# Shaping a minibinder against a RelE/ParE family toxin

The target is a RelE/ParE family toxin from a type II toxin-antitoxin system of Paraglaciecola, or possibly one domain of it.

Target sequence: MVQYFTVNISEGAKQDLENIFDYIFNNSKNFSIASNFVLKLNKALVKSLSFSPTKHPIYKNKIRKFIYPQNTNYVAYFEIFDETKEVIIHIITDTKQYTRYMNLS

The starting minibinder, 88 residues long: MEEEEKEEEEEKKEKYEKALKALREMFRRLLELRESASPEDREKIEKALYKIAKAILMFIIKTPGNPDILSDAIKLFEEFAEEYDKNR

Predicted complex (target, then binder):
Amino acid sequence: MVQYFTVNISEGAKQDLENIFDYIFNNSKNFSIASNFVLKLNKALVKSLSFSPTKHPIYKNKIRKFIYPQNTNYVAYFEIFDETKEVIIHIITDTKQYTRYMNLS
Amino acid sequence: MEEEEKEEEEEKKEKYEKALKALREMFRRLLELRESASPEDREKIEKALYKIAKAILMFIIKTPGNPDILSDAIKLFEEFAEEYDKNR
Repeated sequence: MVQYFTVNISEGAKQDLENIFDYIFNNSKNFSIASNFVLKLNKALVKSLSFSPTKHPIYKNKIRKFIYPQNTNYVAYFEIFDETKEVIIHIITDTKQYTRYMNLS
Repeated sequence: MEEEEKEEEEEKKEKYEKALKALREMFRRLLELRESASPEDREKIEKALYKIAKAILMFIIKTPGNPDILSDAIKLFEEFAEEYDKNR
């Protein structure tokens, strides 16, 4: 049975994407490189989490972990609301350079 | 019921198009100001250009699943990214 979910990015996760953009831009000095990375990551999140988001493993309680296949240093933490068919992405981070996810416990 | 959903979708599209027009105009005006700016003012203008281009990117990310609106925003963003990279 195919379940289609509406994927919503929280305000905190939007800020995470902005921070990732700034980080990549500062390292590459190229706006297009940074923007293409963030756009591809966002597209992968929406595509993967809109179809059968339960295939992604539980990280803690109701929070699940998405690992970005094209760059496994990047992960997203999200929650599924089955009654409304929604996914809310709470955090998007680079596990090597961002410690925000360590405060989830 | 379907007519109300269509009206709501059209109003949302018009709102997004109006926002994109405003961002495009602000970007153009900042490029014009940059041409005659002092070195100090040029740095401030470059920061403003960066913020505008990034705002368009965040608009694209915020608006998933609407190909008509996304097509216009992506095209505008590509123009701005190319212009920003070319003149640095």

The target's site is mostly helical. It includes aromatic F21, F25 and F31, aliphatic L17, V38 and L39, acidic E18 and D22, and a loop holding K29 and N30. The binder faces it with helices 2 and 3.

All structures and binding outcomes here are computed predictions, not laboratory measurements. Each design makes one swap in the current lead, the best binder so far.

## Helix 3 beside target F31

Design 1 is Y84->I, replacing a binder tyrosine that rests against target F25 and F31. Is the binder predicted to become less sticky?

Result: No, about equally sticky, and the swap is not kept. I84 still touches F31 but not F25, and binder L57 loses target V38. The ring at this position appears dispensable.

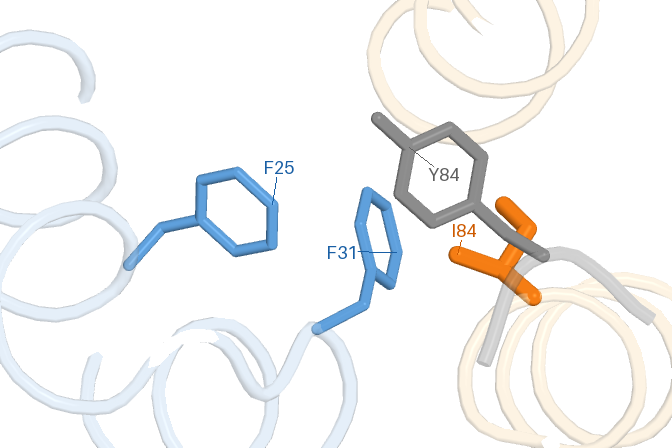
Y84->I beside target F25 and F31, with the old side chain gray, the new one orange and target residues blue. Dashes in these pictures mark polar contacts in a single prediction; the description keeps to bonds found in a majority of the models.

Design 2 makes the swap F77->M, where the binder's phenylalanine lies against target F31 and S35. Would this variant be expected to bind less well than the current lead?

Result: No, it is predicted to bind better and becomes the current lead. M77 keeps S35 and trades F31 for target L39, while binder K62 gains target K14. A flexible nonpolar chain may fit along this helix better than a rigid ring.

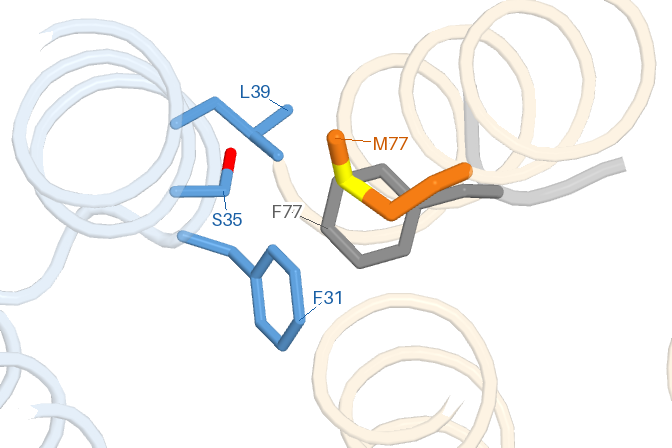
F77->M with target F31, S35 and L39.

## Around target K14 and S32

Design 3 tries K62->L on helix 2, replacing the lysine that touches target K14. Is it likely to gain or lose affinity?

Result: Likely neither. Predicted affinity holds, and the current lead stays. L62 still touches K14, and binder M58 joins it there. In this background, the contact does not seem to depend on lysine.

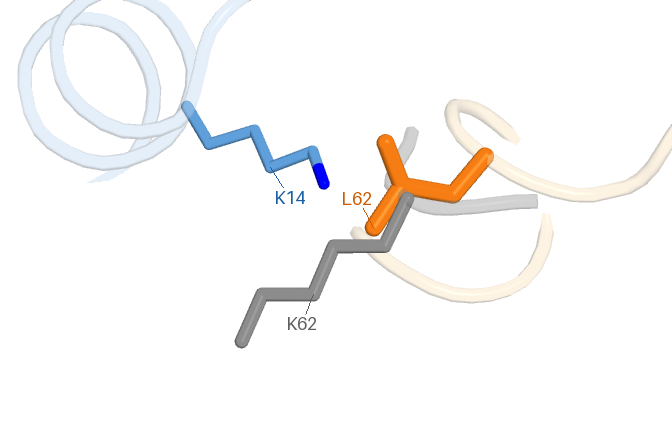
K62->L next to target K14.

Design 4, A81->L, enlarges a helix 3 alanine that sits against target F31 and S32. Is the prediction a better binder, a worse one or an equivalent?

Result: A far worse predicted binder. L81 touches the same pair, but binder Y84 loses target F25, and binder D85 loses its packing and backbone hydrogen bond with F31. The extra bulk probably pushes these neighbors away from the target.

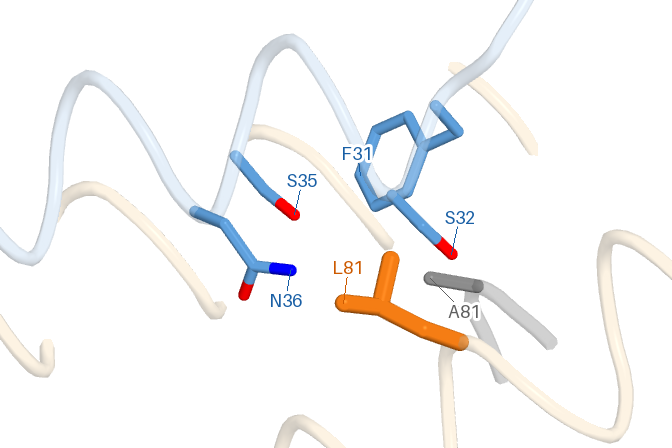
A81->L among target F31, S32, S35 and N36.

## Helix 2 across target F21 and L39

Design 5 is L57->E. The binder's leucine nestles against target F21, V38 and L39. Does the modelled binder become less sticky?

Result: Yes, far less sticky in the prediction. The binder cannot be placed reliably, so there are no new contacts to read. Burying a negative charge among nonpolar side chains is costly, which is the likely cause.

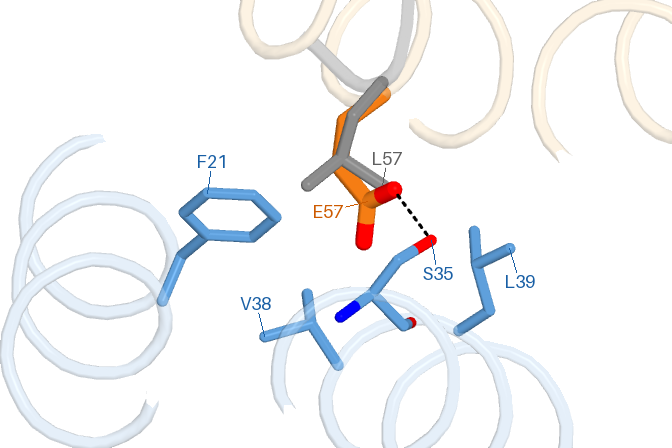
L57->E with target F21, S35, V38 and L39.

Design 6, K54->F, replaces a lysine that lies along target E18, F21 and F31 and forms salt bridges with E18 and D22. Would it be predicted to bind less well than the current lead?

Result: Yes, the predicted binding is far weaker. F54 touches only E18, both salt bridges disappear, and binder M58 loses E18. An uncharged ring seems a poor partner for this acidic pair.

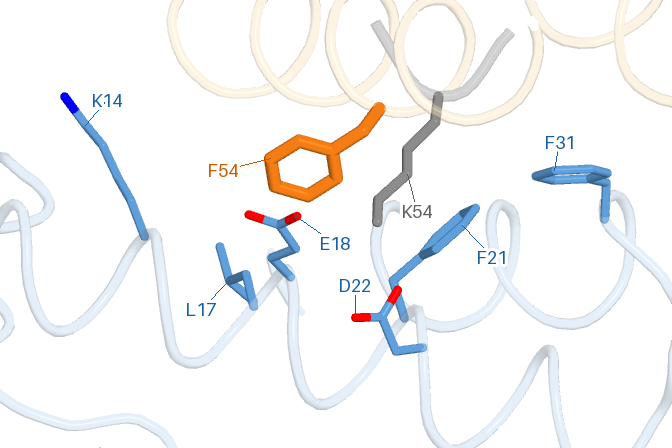
K54->F near target E18, F21, D22 and F31.

Design 7 makes the swap K54->R, keeping a positive charge where the lysine meets the same two acids and two rings. Should we expect a gain or a loss of affinity?

Result: A predicted loss, so lysine stays. R54 retains both salt bridges and the contacts with target E18 and F21, but misses F31. Charge alone appears insufficient, and lysine's slimmer tip may fit better beside the rings.

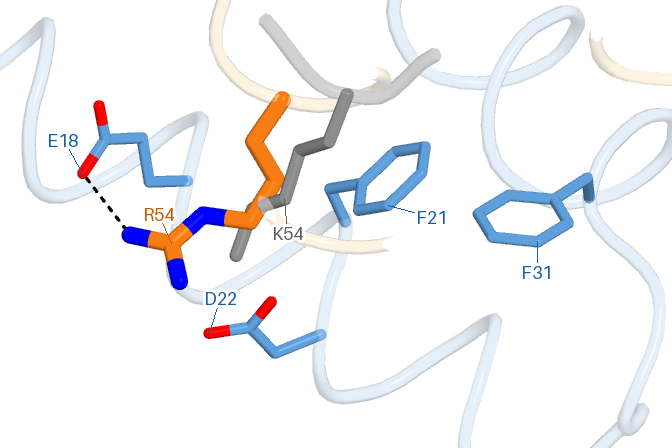
K54->R with target E18, F21, D22 and F31.

Design 8 is I60->M, at a binder isoleucine that leans on target L39. Does it compute as better, worse or equivalent?

Result: A worse binder in the prediction. M60 still touches L39, and binder M58 gains target K14, so the contacts do not explain the decline.

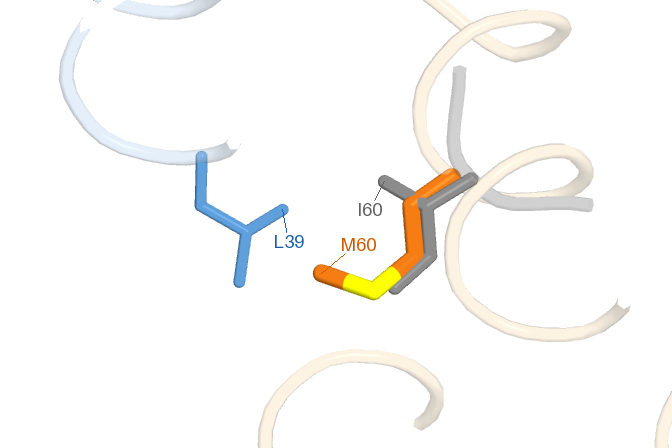
I60->M against target L39.

## The flanks of helix 2

Design 9, E46->L, replaces a binder glutamate that has no lasting contact with the target. Is the binder expected to become less sticky?

Result: No, it is predicted to be stickier, and the current lead now carries L46 along with M77. Leucine makes no lasting contact either, so the contacts offer no explanation. An effect on the binder's own helix or overall charge is possible.

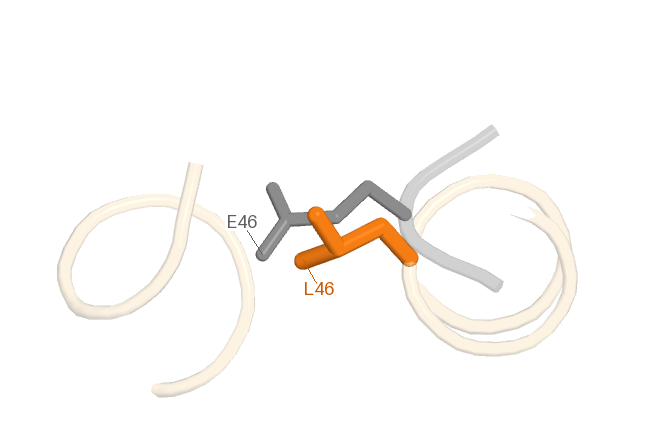
E46->L, with no target residue close enough to draw.

Design 10 repeats K62->L, now with L46 present. The lysine still touches target K14. Would the modelled variant bind less well than the current lead?

Result: Yes, it is predicted to bind far less well. L62 touches target I9 and K14, while binder M58 gains K14 and binder I60 gains target L39. However, binder K54 loses its packing and salt bridge with target E18, and binder D85 loses target N30. The binder may shift at the expense of more useful contacts. Since this swap is neutral in design 3, its effect seems to depend on the surrounding sequence.

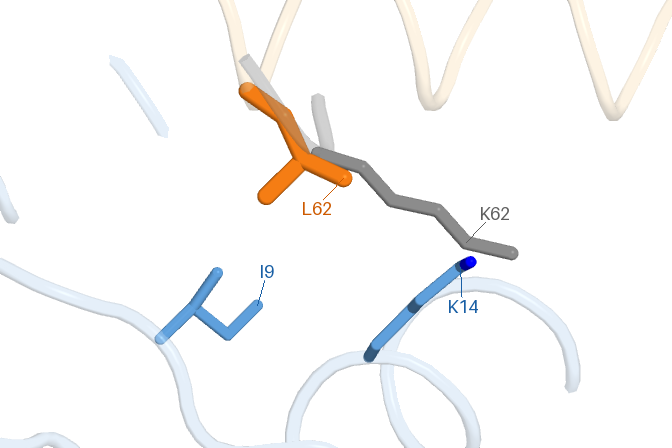
K62->L beside target I9 and K14.

## The aromatic patch and its neighboring loop

Design 11 is Y50->H. This helix 2 tyrosine touches three target rings, F21, F25 and F31. Is affinity likely to rise or fall?

Result: Predicted affinity falls sharply. H50 keeps only F31. Binder K54 loses F31 and its salt bridge to target E18, and binder L57 trades target S35 for V38. New contacts from binder I60 and F80 do not compensate. The smaller, more polar ring probably cannot span the patch.

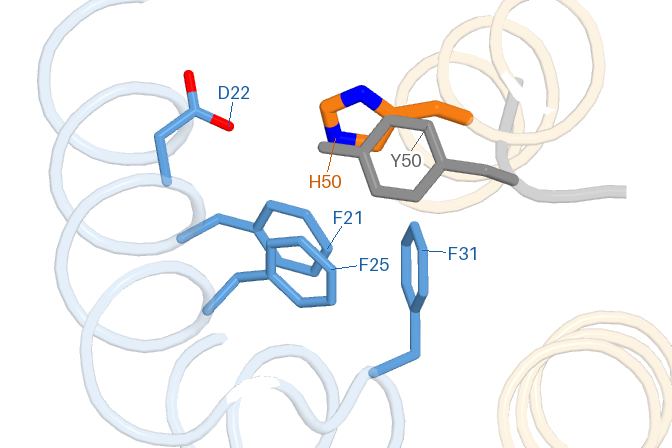
Y50->H facing target F21, D22, F25 and F31.

Design 12 tries D85->Y on helix 3. The aspartate touches target N30 and F31, and hydrogen bonds to the backbone of F31 and S32 and to the S32 side chain. Is the predicted binder better, worse or equivalent?

Result: Far worse, as computed. Y85 keeps only the N30 contact and the F31 backbone bond. Among other shifts, binder Y50 gains a hydrogen bond to target D22, while binder K54 loses F31 and its bridge to target E18. A compact carboxylate probably suits this cluster of hydrogen bond donors better than a bulky ring.

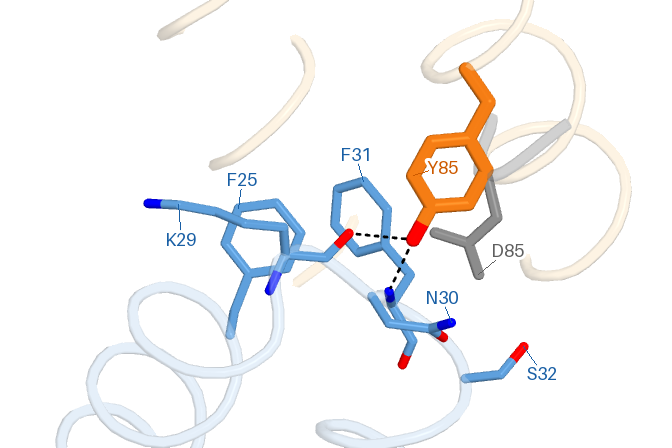
D85->Y near target K29, N30, F31 and S32.

Design 13, L57->T, shortens the leucine that now contacts target F21, S35 and L39. Does the binder become less sticky in the prediction?

Result: Yes, it is predicted to be far less sticky. T57 keeps F21 and L39 but not S35. Binder K54, I61 and D85 lose target F31, V38 and N30 respectively, although binder Y50 and I60 gain contacts. Threonine is small, polar and less at home in a helix, and it probably underfills this nonpolar space.

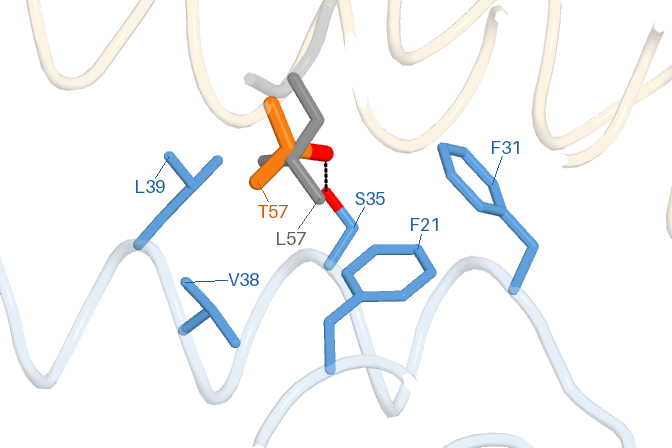
L57->T among target F21, F31, S35, V38 and L39.

## Along the rim and across the center

Design 14 is D68->S, at a helix 3 aspartate that only grazes target K43. Would you expect it to bind less well than the current lead?

Result: No, it is predicted to bind about as well, and the swap is not kept. S68 has no persistent target contact, while binder I60 gains target L39. Any attraction between the aspartate and K43 apparently matters little.

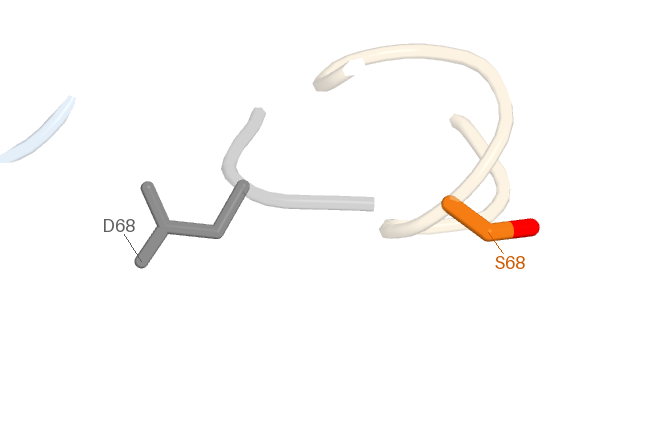
D68->S, with the old binder laid onto the new pose and no target residue close enough to draw.

Design 15, Y50->I, puts a branched nonpolar side chain where tyrosine meets target F21, F25 and F31. Is it likely to gain or lose affinity?

Result: A large loss is predicted. I50 reaches only F25. Binder K54 loses F31, binder I61 loses target V38, and binder L57 trades target S35 for V38. Together with the histidine variant, this suggests that the position needs a large ring, and that nonpolar character alone is not enough.

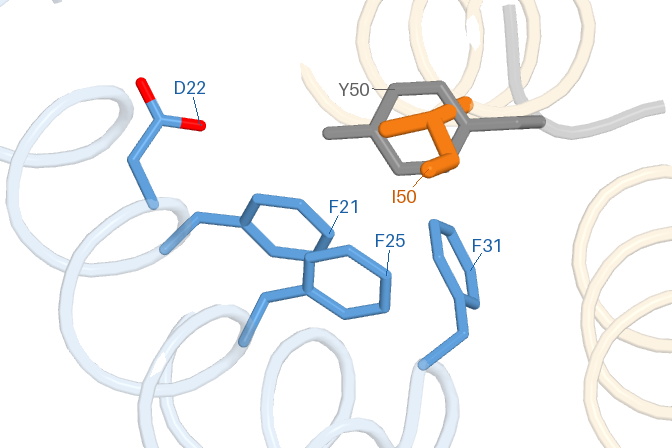
Y50->I with target F21, D22, F25 and F31.

Design 16 makes the swap E82->V on helix 3, where the glutamate just brushes target S32. Is the modelled binder better, worse or equivalent?

Result: Equivalent in the prediction, so the current lead stays. V82 brushes S32 just as lightly, which suggests that neither side chain contributes much to the interface.

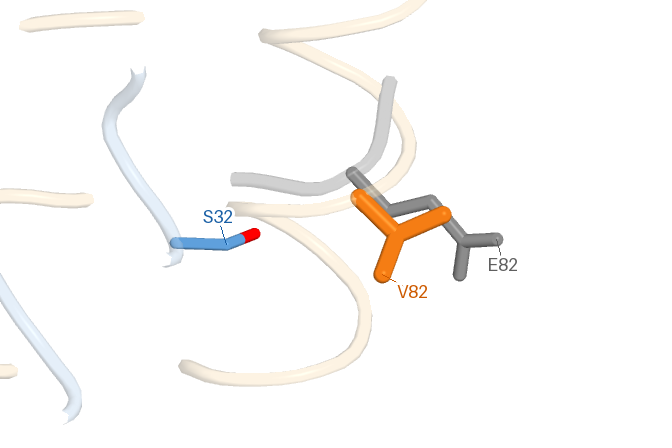
E82->V near target S32.

Design 17 is L57->M, again replacing the leucine against target F21, S35 and L39. Is the binder predicted to become less sticky?

Result: No, about equally sticky, and leucine is retained. M57 keeps all three contacts and adds target V38, which binder I61 loses. Unlike glutamate or threonine, methionine probably supplies the nonpolar bulk this space needs.

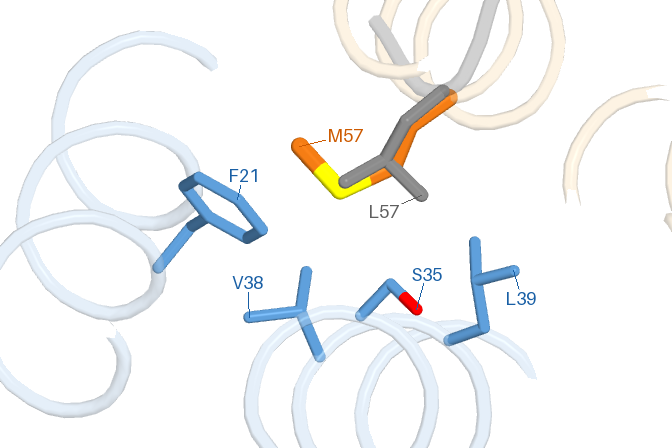
L57->M against target F21, S35, V38 and L39.

## The whole interface

The best overall is design 9, which carries F77->M and E46->L. It is predicted to bind far better than the starting design, and its interface is modelled with confidence.

Final sequence: MEEEEKEEEEEKKEKYEKALKALREMFRRLLELRESASPEDREKILKALYKIAKAILMFIIKTPGNPDILSDAIKLMEEFAEEYDKNR

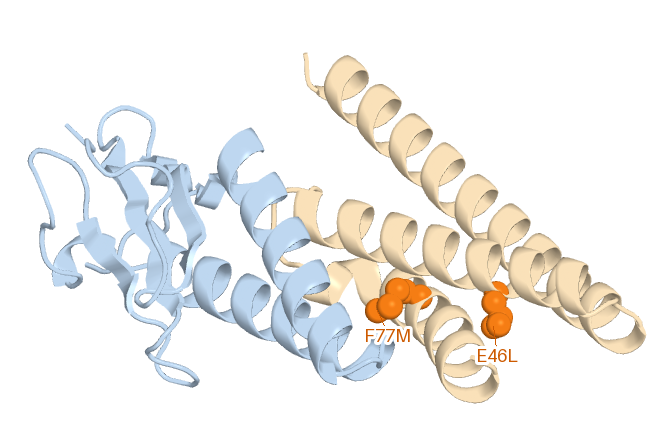
The final complex, with the target pale blue, the binder pale orange and the changed side chains L46 and M77 as orange spheres.

The predictions favor a closely fitted nonpolar center. On the binder, that means a large aromatic residue, tyrosine, at position 50 across target F21, F25 and F31, and leucine or methionine at 57 between target F21 and L39. Methionine is preferred to phenylalanine at 77, isoleucine to methionine at 60, and small alanine to leucine at 81.

They also favor two polar anchors: binder K54 bridging target E18 and D22, and binder D85 hydrogen bonding to target F31 and S32. Away from direct contact, leucine at binder position 46 helps for unclear reasons, while positions 68, 82 and 84 each tolerate the one swap tried.

The binder changes to avoid, according to the predictions, are a negative charge or a short polar side chain at 57, a smaller residue at 50, added bulk at 81 or 85, and replacement of K54, even by arginine. Lysine is also the safer choice at 62, where leucine adds contacts without improving predicted binding and, alongside L46, weakens it greatly.